Substitutions in a minibinder against an alpha/beta hydrolase

We start with a minibinder of 71 residues, folded into three helices. It lays its second and third helices, and the loop between them, against our target, an alpha/beta hydrolase from Candidatus Andersenbacteria. Every structure and binding effect here comes from computation rather than measurement.

The target sequence: MKLFIALDTNEYNLEKGVTPINLTWKHNGIKDWCSNAKFTRNDIVMGHSIGAAIALIVAEKNPPKELHLYSPSPIFTETVNLPGKNFLRLIGKKRRKEILPIPSVTCSVTVYVGELEHPAMKKTAEIIARKLHAKLVVISGKNHKNILEEIA

The starting design: GPIYISSKDVENEEMLKEVYKTAVKMGYSPEDAKKIARKLREILEERKEDGDEELLPVEDAVKNTALIAGV

Co-folded model of the target and the binder:
């Protein structure tokens, strides 16, 4: 199946045949986000922003067929300081304690980021792609929102 | 000077309007600015439940909310 993981997936315009995996801020931390994201080796998994980061975490123990990470949010130990200290304060005490290193995965991974995105997002994508030995695709003329015009 | 928001502002409609205005000033569409404000309110609700009253500059709160949301 083709699966799409994001915060508040009903705010996205998804193509037919794409099944949403909805995350909300009312979920109790990163662990709860992960428990709501289930996929198998036959799935093509796409994630955006926080959903991309969660898909990567889940993929360590449950690798899909393909993993496509669009503008992954900087919630790993290697990236969390890139936006500055107020990012950590925003995500709150519970999620701060759950931040882990970028995991190793055995599946095919491609990382996408818009050329016009905040430097912290571009650097996050670079770090993730390098650690995973994954393809990095910098999409010309795209920002954090409109990078998804290619999947929705 | 800078405007600040905290979990004490979760039901403060004037502060939520300030978040919206700030997002528009930073270049977000009115639709996306509304999404940011709603998402930030959810984040502040969680922080209130956790007893976290730390002040956040509104500009940073808008930016950082957008980094984790689809806007």
């Amino acid at each position: 199946m083709k699966l799409f993981i994001a915060l508040d997936t009903n705010e996205y315009n998804l193509e037919k045949g794409v099944t949403p995996i909805n995350l909300t801020w009312k979920h109790n931390g990163i662990k709860d986000w992960c428990s709501n994201a289930k996929f198998t080796r036959n799935d093509i998994v796409m994630g955006h922003s926080i959903g991309a980061a969660i898909a990567l975490i889940v993929a360590e123990k449950n690798p899909p067929k393909e993993l496509h990470l669009y503008s992954p949010s900087p919630i790993f130990t290697e990236t969390v300081n890139l936006p500055g200290k107020n990012f950590l304060r925003l995500i709150g005490k519970k999620r701060r304690k759950e931040i882990l290193p970028i995991p190793s995965v055995t599946c095919s991974v491609t990382v996408y980021v818009g050329e016009l995105e905040h430097p912290a997002m571009k650097k996050t994508a670079e770090i993730i792609a390098r650690k995973l030995h994954a393809k990095l695709v910098v999409i010309s003329g795209k920002n954090h929102k409109n990078i998804l015009e290619e999947i929705a | 000077g800078p405007i600040y928001i905290s979990s004490k502002d979760v039901e403060n409609e004037e502060m939520l309007k300030e978040v919206y205005k700030t997002a528009v000033k930073m270049g977000y569409s009115p639709e996306d600015a509304k999404k940011i404000a709603r998402k930030l309110r959810e984040i502040l609700e969680e922080r209130k439940e956790d007893g976290d009253e730390e002040l956040l500059p509104v500009e940073d709160a808008v930016k950082n909310t957008a980094l984790i949301a689809g806007v």

In the middle of the interface, binder I43 and I68 meet a hydrophobic patch formed by target W25, I50, F87 and L90, while binder L67 lies against target P83, H118 and M121. Salt bridges surround them, including binder D32 to target K145, binder K39 to target D8, and binder E46 to target R95. Each variant is made from the running best and compared with it, beginning with this design.

1. We begin with I43->V and A66->Y together. Binder I43 rests on target W25 and L90, and binder A66 just grazes target H144. Predicted affinity is far lower, so we keep the starting design. The valine still reaches W25 but loses L90, the tyrosine leans on H144, and binder E46 loses its hydrogen bond to target W25. Thinner cover of the hydrophobic patch or crowding by the new ring could be responsible, and this pair cannot separate them.

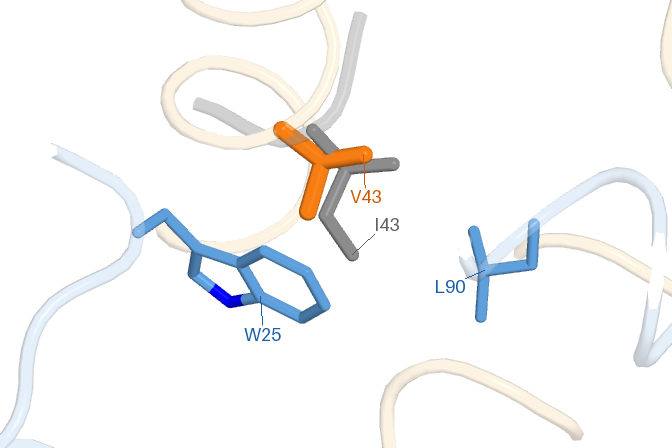
Binder I43->V beside target W25 and L90, with the old side chain in gray, the new one in orange and target residues in blue. Throughout, dashed lines are the polar contacts of just the one model drawn; some don't hold up in repeat predictions, and the text doesn't count them.

2. Next comes E54->D in the binder's loop, where the glutamate lies along target R89 and forms a salt bridge with it. Predicted affinity is essentially unchanged, and E54 stays. The shorter aspartate only brushes R89, and binder L67 slips off target H118. That salt bridge seems dispensable, perhaps because water competes well for such charges.

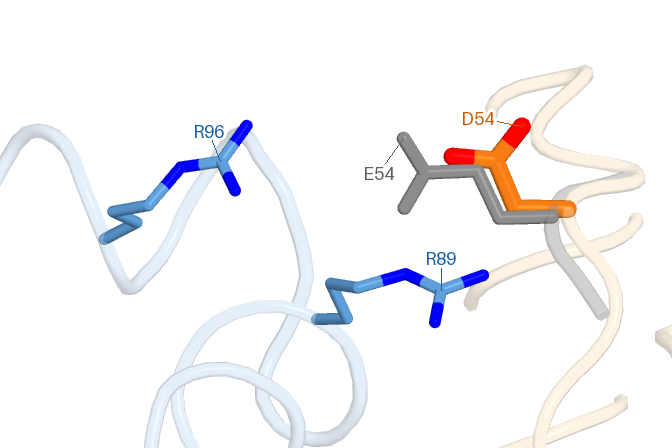
Binder E54->D with target R89 and R96.

3. On the third helix we have N64->E, replacing an asparagine that sits against target F87. The prediction shows neither gain nor loss, so the running best stands. The glutamate keeps F87, hydrogen bonds to its backbone and reaches target N86. Other contacts shift, however, with binder L56, L67 and I68 losing target L90, P83 and I50 respectively. The additions and losses may simply cancel.

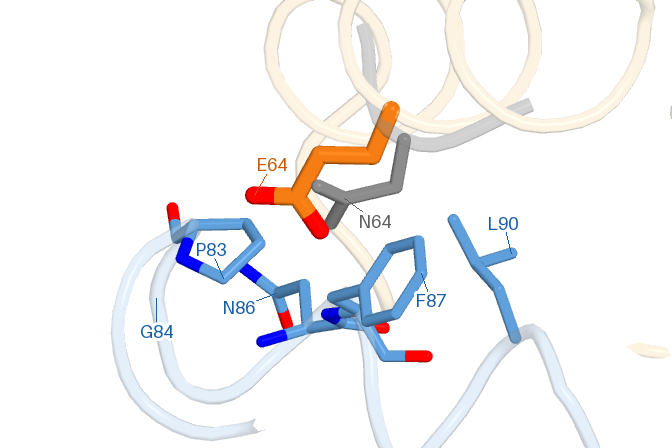
Binder N64->E with target P83, N86, F87 and L90.

4. Now take R38->Y with I68->Y. Binder R38 hardly reaches target E11, whereas binder I68 nestles among target W25, I50 and F87 and hydrogen bonds through its backbone to target S49. The result is a large predicted loss, and both are dropped. Binder Y38 finds no lasting partner. Binder Y68 adds target L90 and I91 but gives up the S49 bond. The ring may be too bulky to let the helix seat properly, though either substitution could contribute. Touching more of the target need not mean fitting it better.

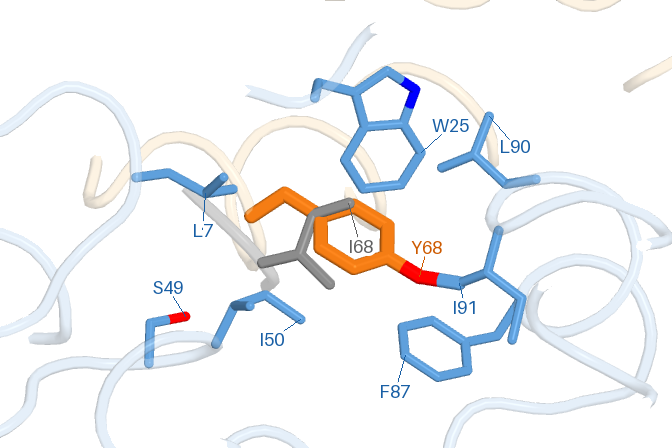
Binder I68->Y among target W25, S49, I50, F87, L90 and I91.

5. With A66->V, we change only the third-helix alanine that skims target H144. Predicted affinity is lower, and we retain alanine. The valine makes only glancing contact with target S49 and H144, and contacts rearrange elsewhere, with binder E46 leaving target W25. Since the tyrosine variant also loses, this position probably suits a small side chain.

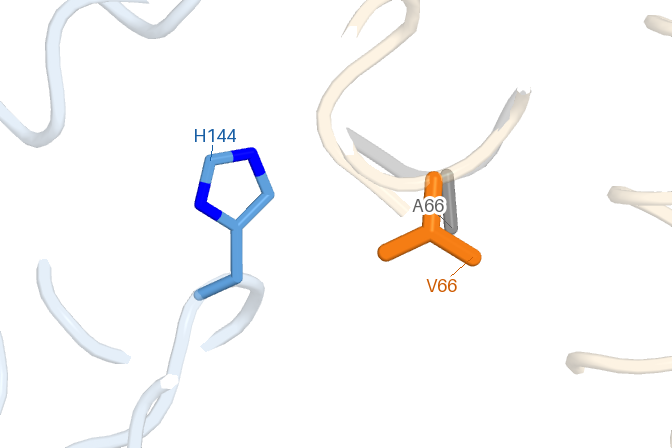
Binder A66->V next to target H144.

6. K63->E reverses a charge on the third helix. The lysine lies against target H118 and hydrogen bonds to the backbone of target P83. This brings a predicted gain, and the variant becomes the running best. The glutamate gives up P83 but stays against H118 and now hydrogen bonds to it. A carboxylate is a good acceptor for a histidine's ring NH, which plausibly explains the gain.

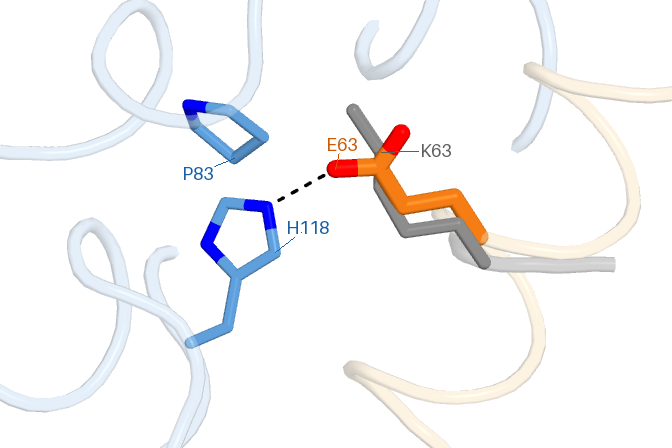
Binder K63->E with target P83 and H118.

7. With E63 in place, we try N64->I and G70->P. Binder N64 contacts target F87, and binder G70, just past the third helix, hovers near target Y12, H48, H144 and K145. Predicted affinity comes out lower, so neither is kept. The isoleucine spreads across target N86, F87 and L90, and the proline meets target Y12. Binder R47 changes hydrogen-bond partners, and binder E46 loses its bond to target W25. Proline may restrict a backbone that needs glycine's freedom, but its effect is not isolated.

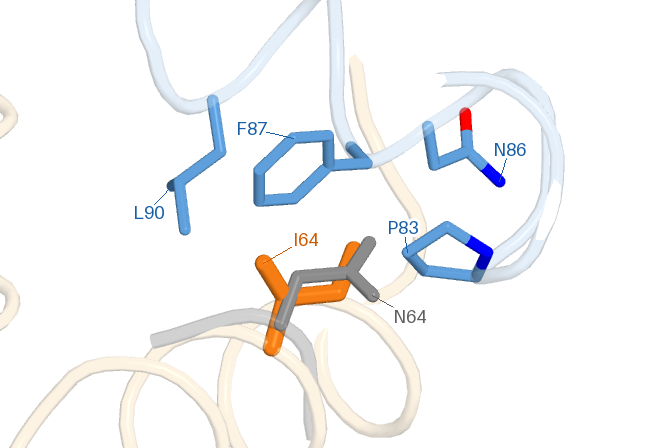
Binder N64->I with target P83, N86, F87 and L90.

8. E31->K and E46->Q replace two acids on the second helix. Binder E31 is only just in reach of target K145, while binder E46 rests on target W25, hydrogen bonds to it and pairs with target R95. We see a predicted loss, and both glutamates stay. The lysine has no stable target contact, and the glutamine still touches W25 but has neither the hydrogen bond nor the salt bridge. Losing the charge opposite R95 is a likely contributor, although the lysine may matter too.

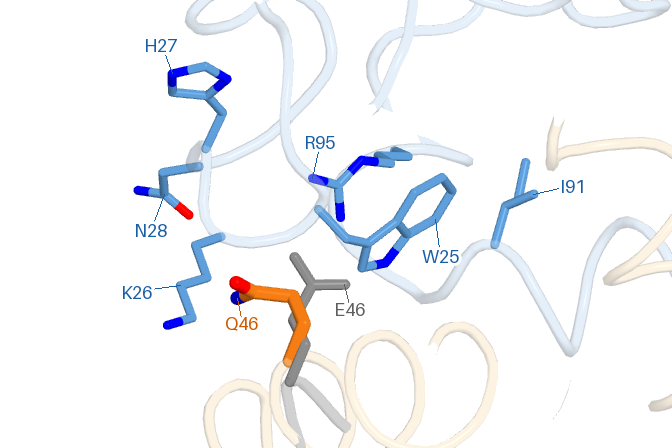
Binder E46->Q with target W25, K26, H27 and R95.

9. Back in the loop, P57->L replaces a proline at the fringe of target N86. Predicted affinity is lower, and the proline remains. The leucine makes no persistent contact with the target, so contacts explain little here. Proline's rigidity may help shape the approach to the third helix.

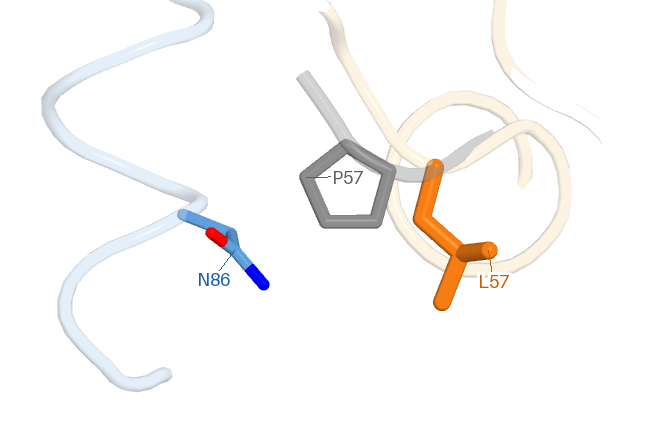
Binder P57->L near target N86.

10. Consider L40->F on the second helix, where the leucine lightly brushes target L90. The predicted loss is large, and we keep leucine. The phenylalanine actually makes fuller contact with L90, so the contacts do not account for the result. One possibility is that the larger ring strains the packing of the binder's own helices.

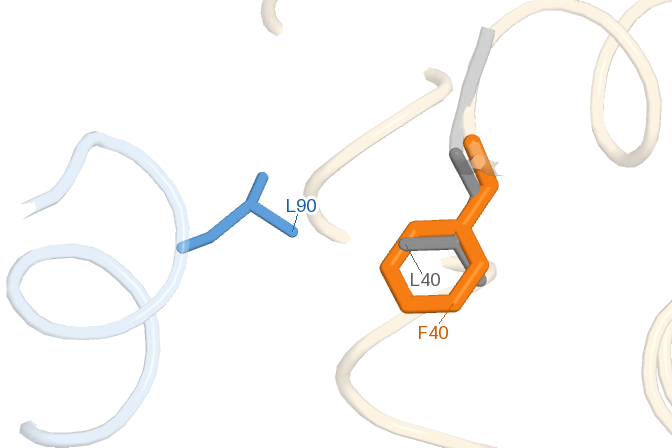
Binder L40->F beside target L90.

11. We return to the isoleucine that covers target W25 and L90, this time with I43->K alone. Predicted affinity is much lower, leaving the running best as it is. The lysine retains both neighbors, reaches target I91 and hydrogen bonds to its backbone. But its positive charge lands near target R95, and binder E46 loses its hydrogen bond to target W25. Putting a charge in a hydrophobic patch, beside a like charge, probably costs more than the new bond repays.

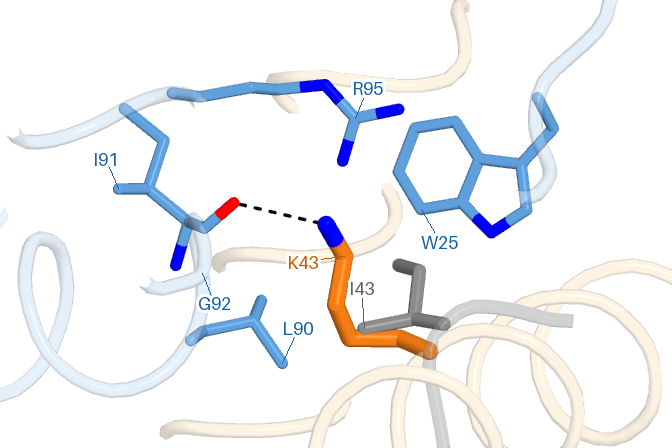
Binder I43->K among target W25, L90, I91 and R95.

12. E31->Y puts an aromatic ring in place of the second-helix glutamate that grazes target K145. Predicted affinity holds about level, and the substitution is not carried forward. The tyrosine forms a hydrogen bond to target E11. At the edge of the interface, that bond may do little more than replace one to water.

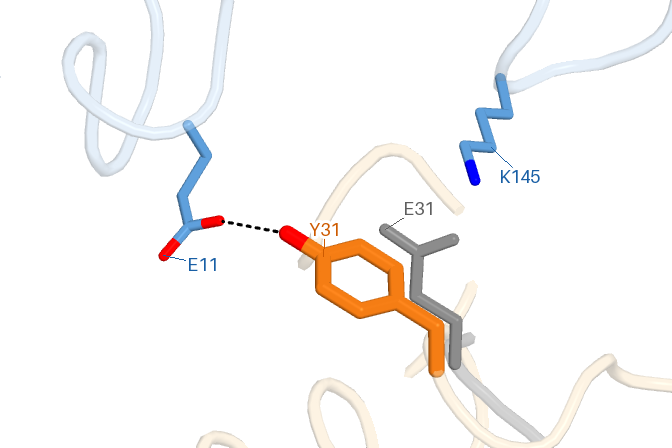
Binder E31->Y with target E11 and K145.

13. The next variant combines M15->L in the first helix with A37->V in the second. Neither original residue has sustained contact with the target. Predicted affinity is higher, and both substitutions join E63 in the running best. The new side chains also stay off the target, but binder E42 now meets target W25 and binder I68 reaches target I91. Altered packing within the binder may present its helices more favorably, though we cannot credit either substitution alone.

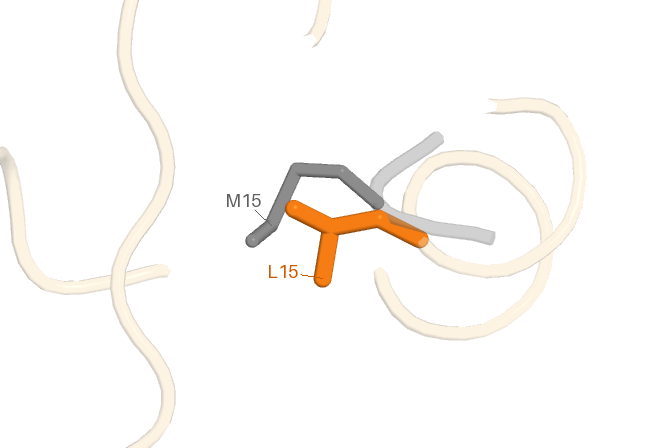
Binder M15->L, with no target residue near enough to draw.

14. Late in the second helix we make R47->M. The arginine lies against target R89 and hydrogen bonds to its backbone, with target R96 nearby. A predicted gain follows, and M47 enters the running best. The methionine settles on target L90. Around it, binder D50 hydrogen bonds to the backbone of target K93, and binder D52 takes over from binder E54 in pairing with target R89. Swapping a positive charge near target arginines for a flexible hydrophobic chain is the likely benefit. Notice that binder E46 loses its hydrogen bond to target W25 here too, so that bond appears not to be essential.

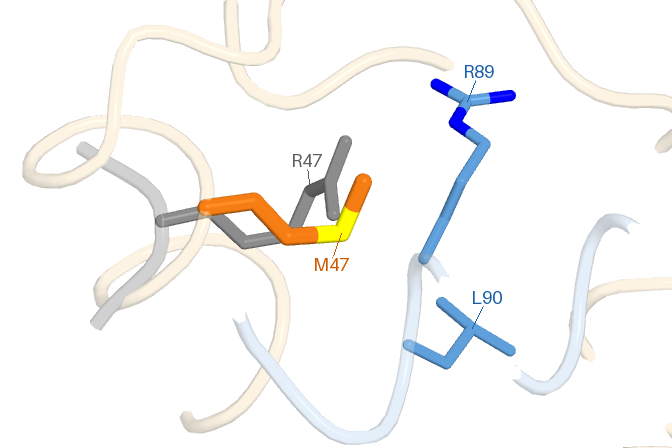
Binder R47->M with target R89 and L90.

15. K39->H and E42->V sit about a turn apart on the second helix. Binder K39 forms a salt bridge with target D8, while binder E42 lies near that same acid and touches target W25. Together they give lower predicted affinity, and neither is adopted. The histidine meets target L7 and hydrogen bonds to W25, the valine stays against W25, and binder R38 now pairs with target D8. These contacts may not make up for the lysine's salt bridge, or valine may be less comfortable in the helix.

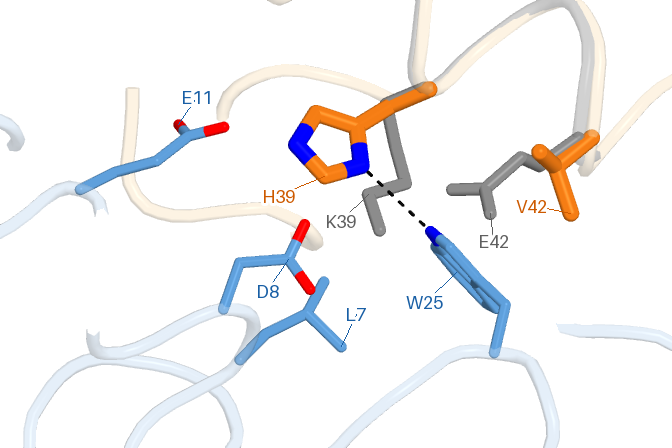
Binder K39->H and E42->V with target L7, D8, E11 and W25.

16. A69->S adds a hydroxyl at the end of the third helix, where the alanine now skims target Y12. The outcome is a predicted loss, so alanine stays. The serine holds no steady contact, and binder E42 is no longer close to target D8. Neither change readily explains the loss, but serine's weaker preference for helices might.

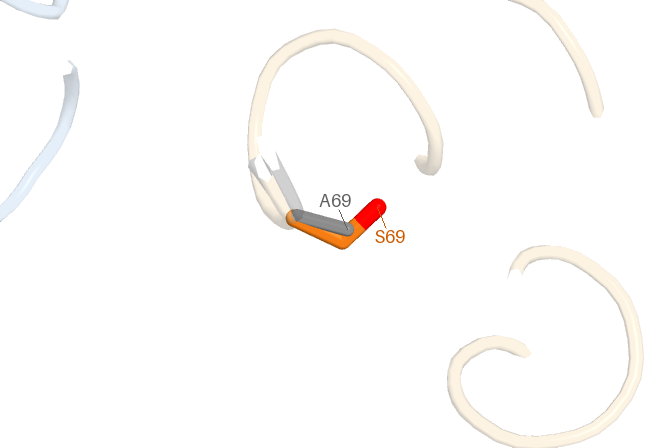
Binder A69->S, with no target residue close enough to show.

The overall best is variant 14, which carries M15->L, A37->V, R47->M and K63->E. Its predicted affinity is far higher than that of the starting design, and its interface is modelled with confidence.

The final design: GPIYISSKDVENEELLKEVYKTAVKMGYSPEDAKKIVRKLREILEEMKEDGDEELLPVEDAVENTALIAGV

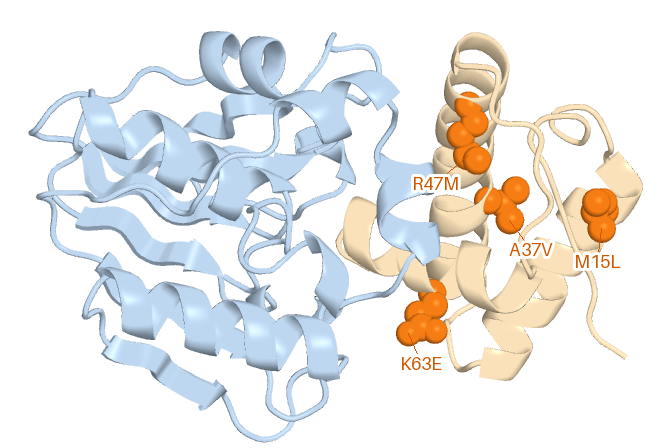
The whole final complex, with the target in pale blue, the binder in pale orange and the side chains that differ from the start as orange spheres.

So what does this target want from a binder? The predictions favor medium-sized hydrophobic side chains, binder I43, M47 and I68, over target W25, F87, L90 and I91, with binder L67 against target M121. Around that center they favor complementary polar partners: binder E63 for target H118, binder acids D32, E46 and D52 for target K145, R95 and R89 respectively, and binder K39 for target D8. Behind the interface, they favor binder L15 and V37 taken together, proline at 57, and alanine at 66 and 69.

The predictions argue against positive charge at binder positions 43 and 47, close to the target's arginines, and against an aromatic ring at 40. Less certainly, because those substitutions come in pairs, they also disfavor a ring at 68 and a shorter side chain at 43.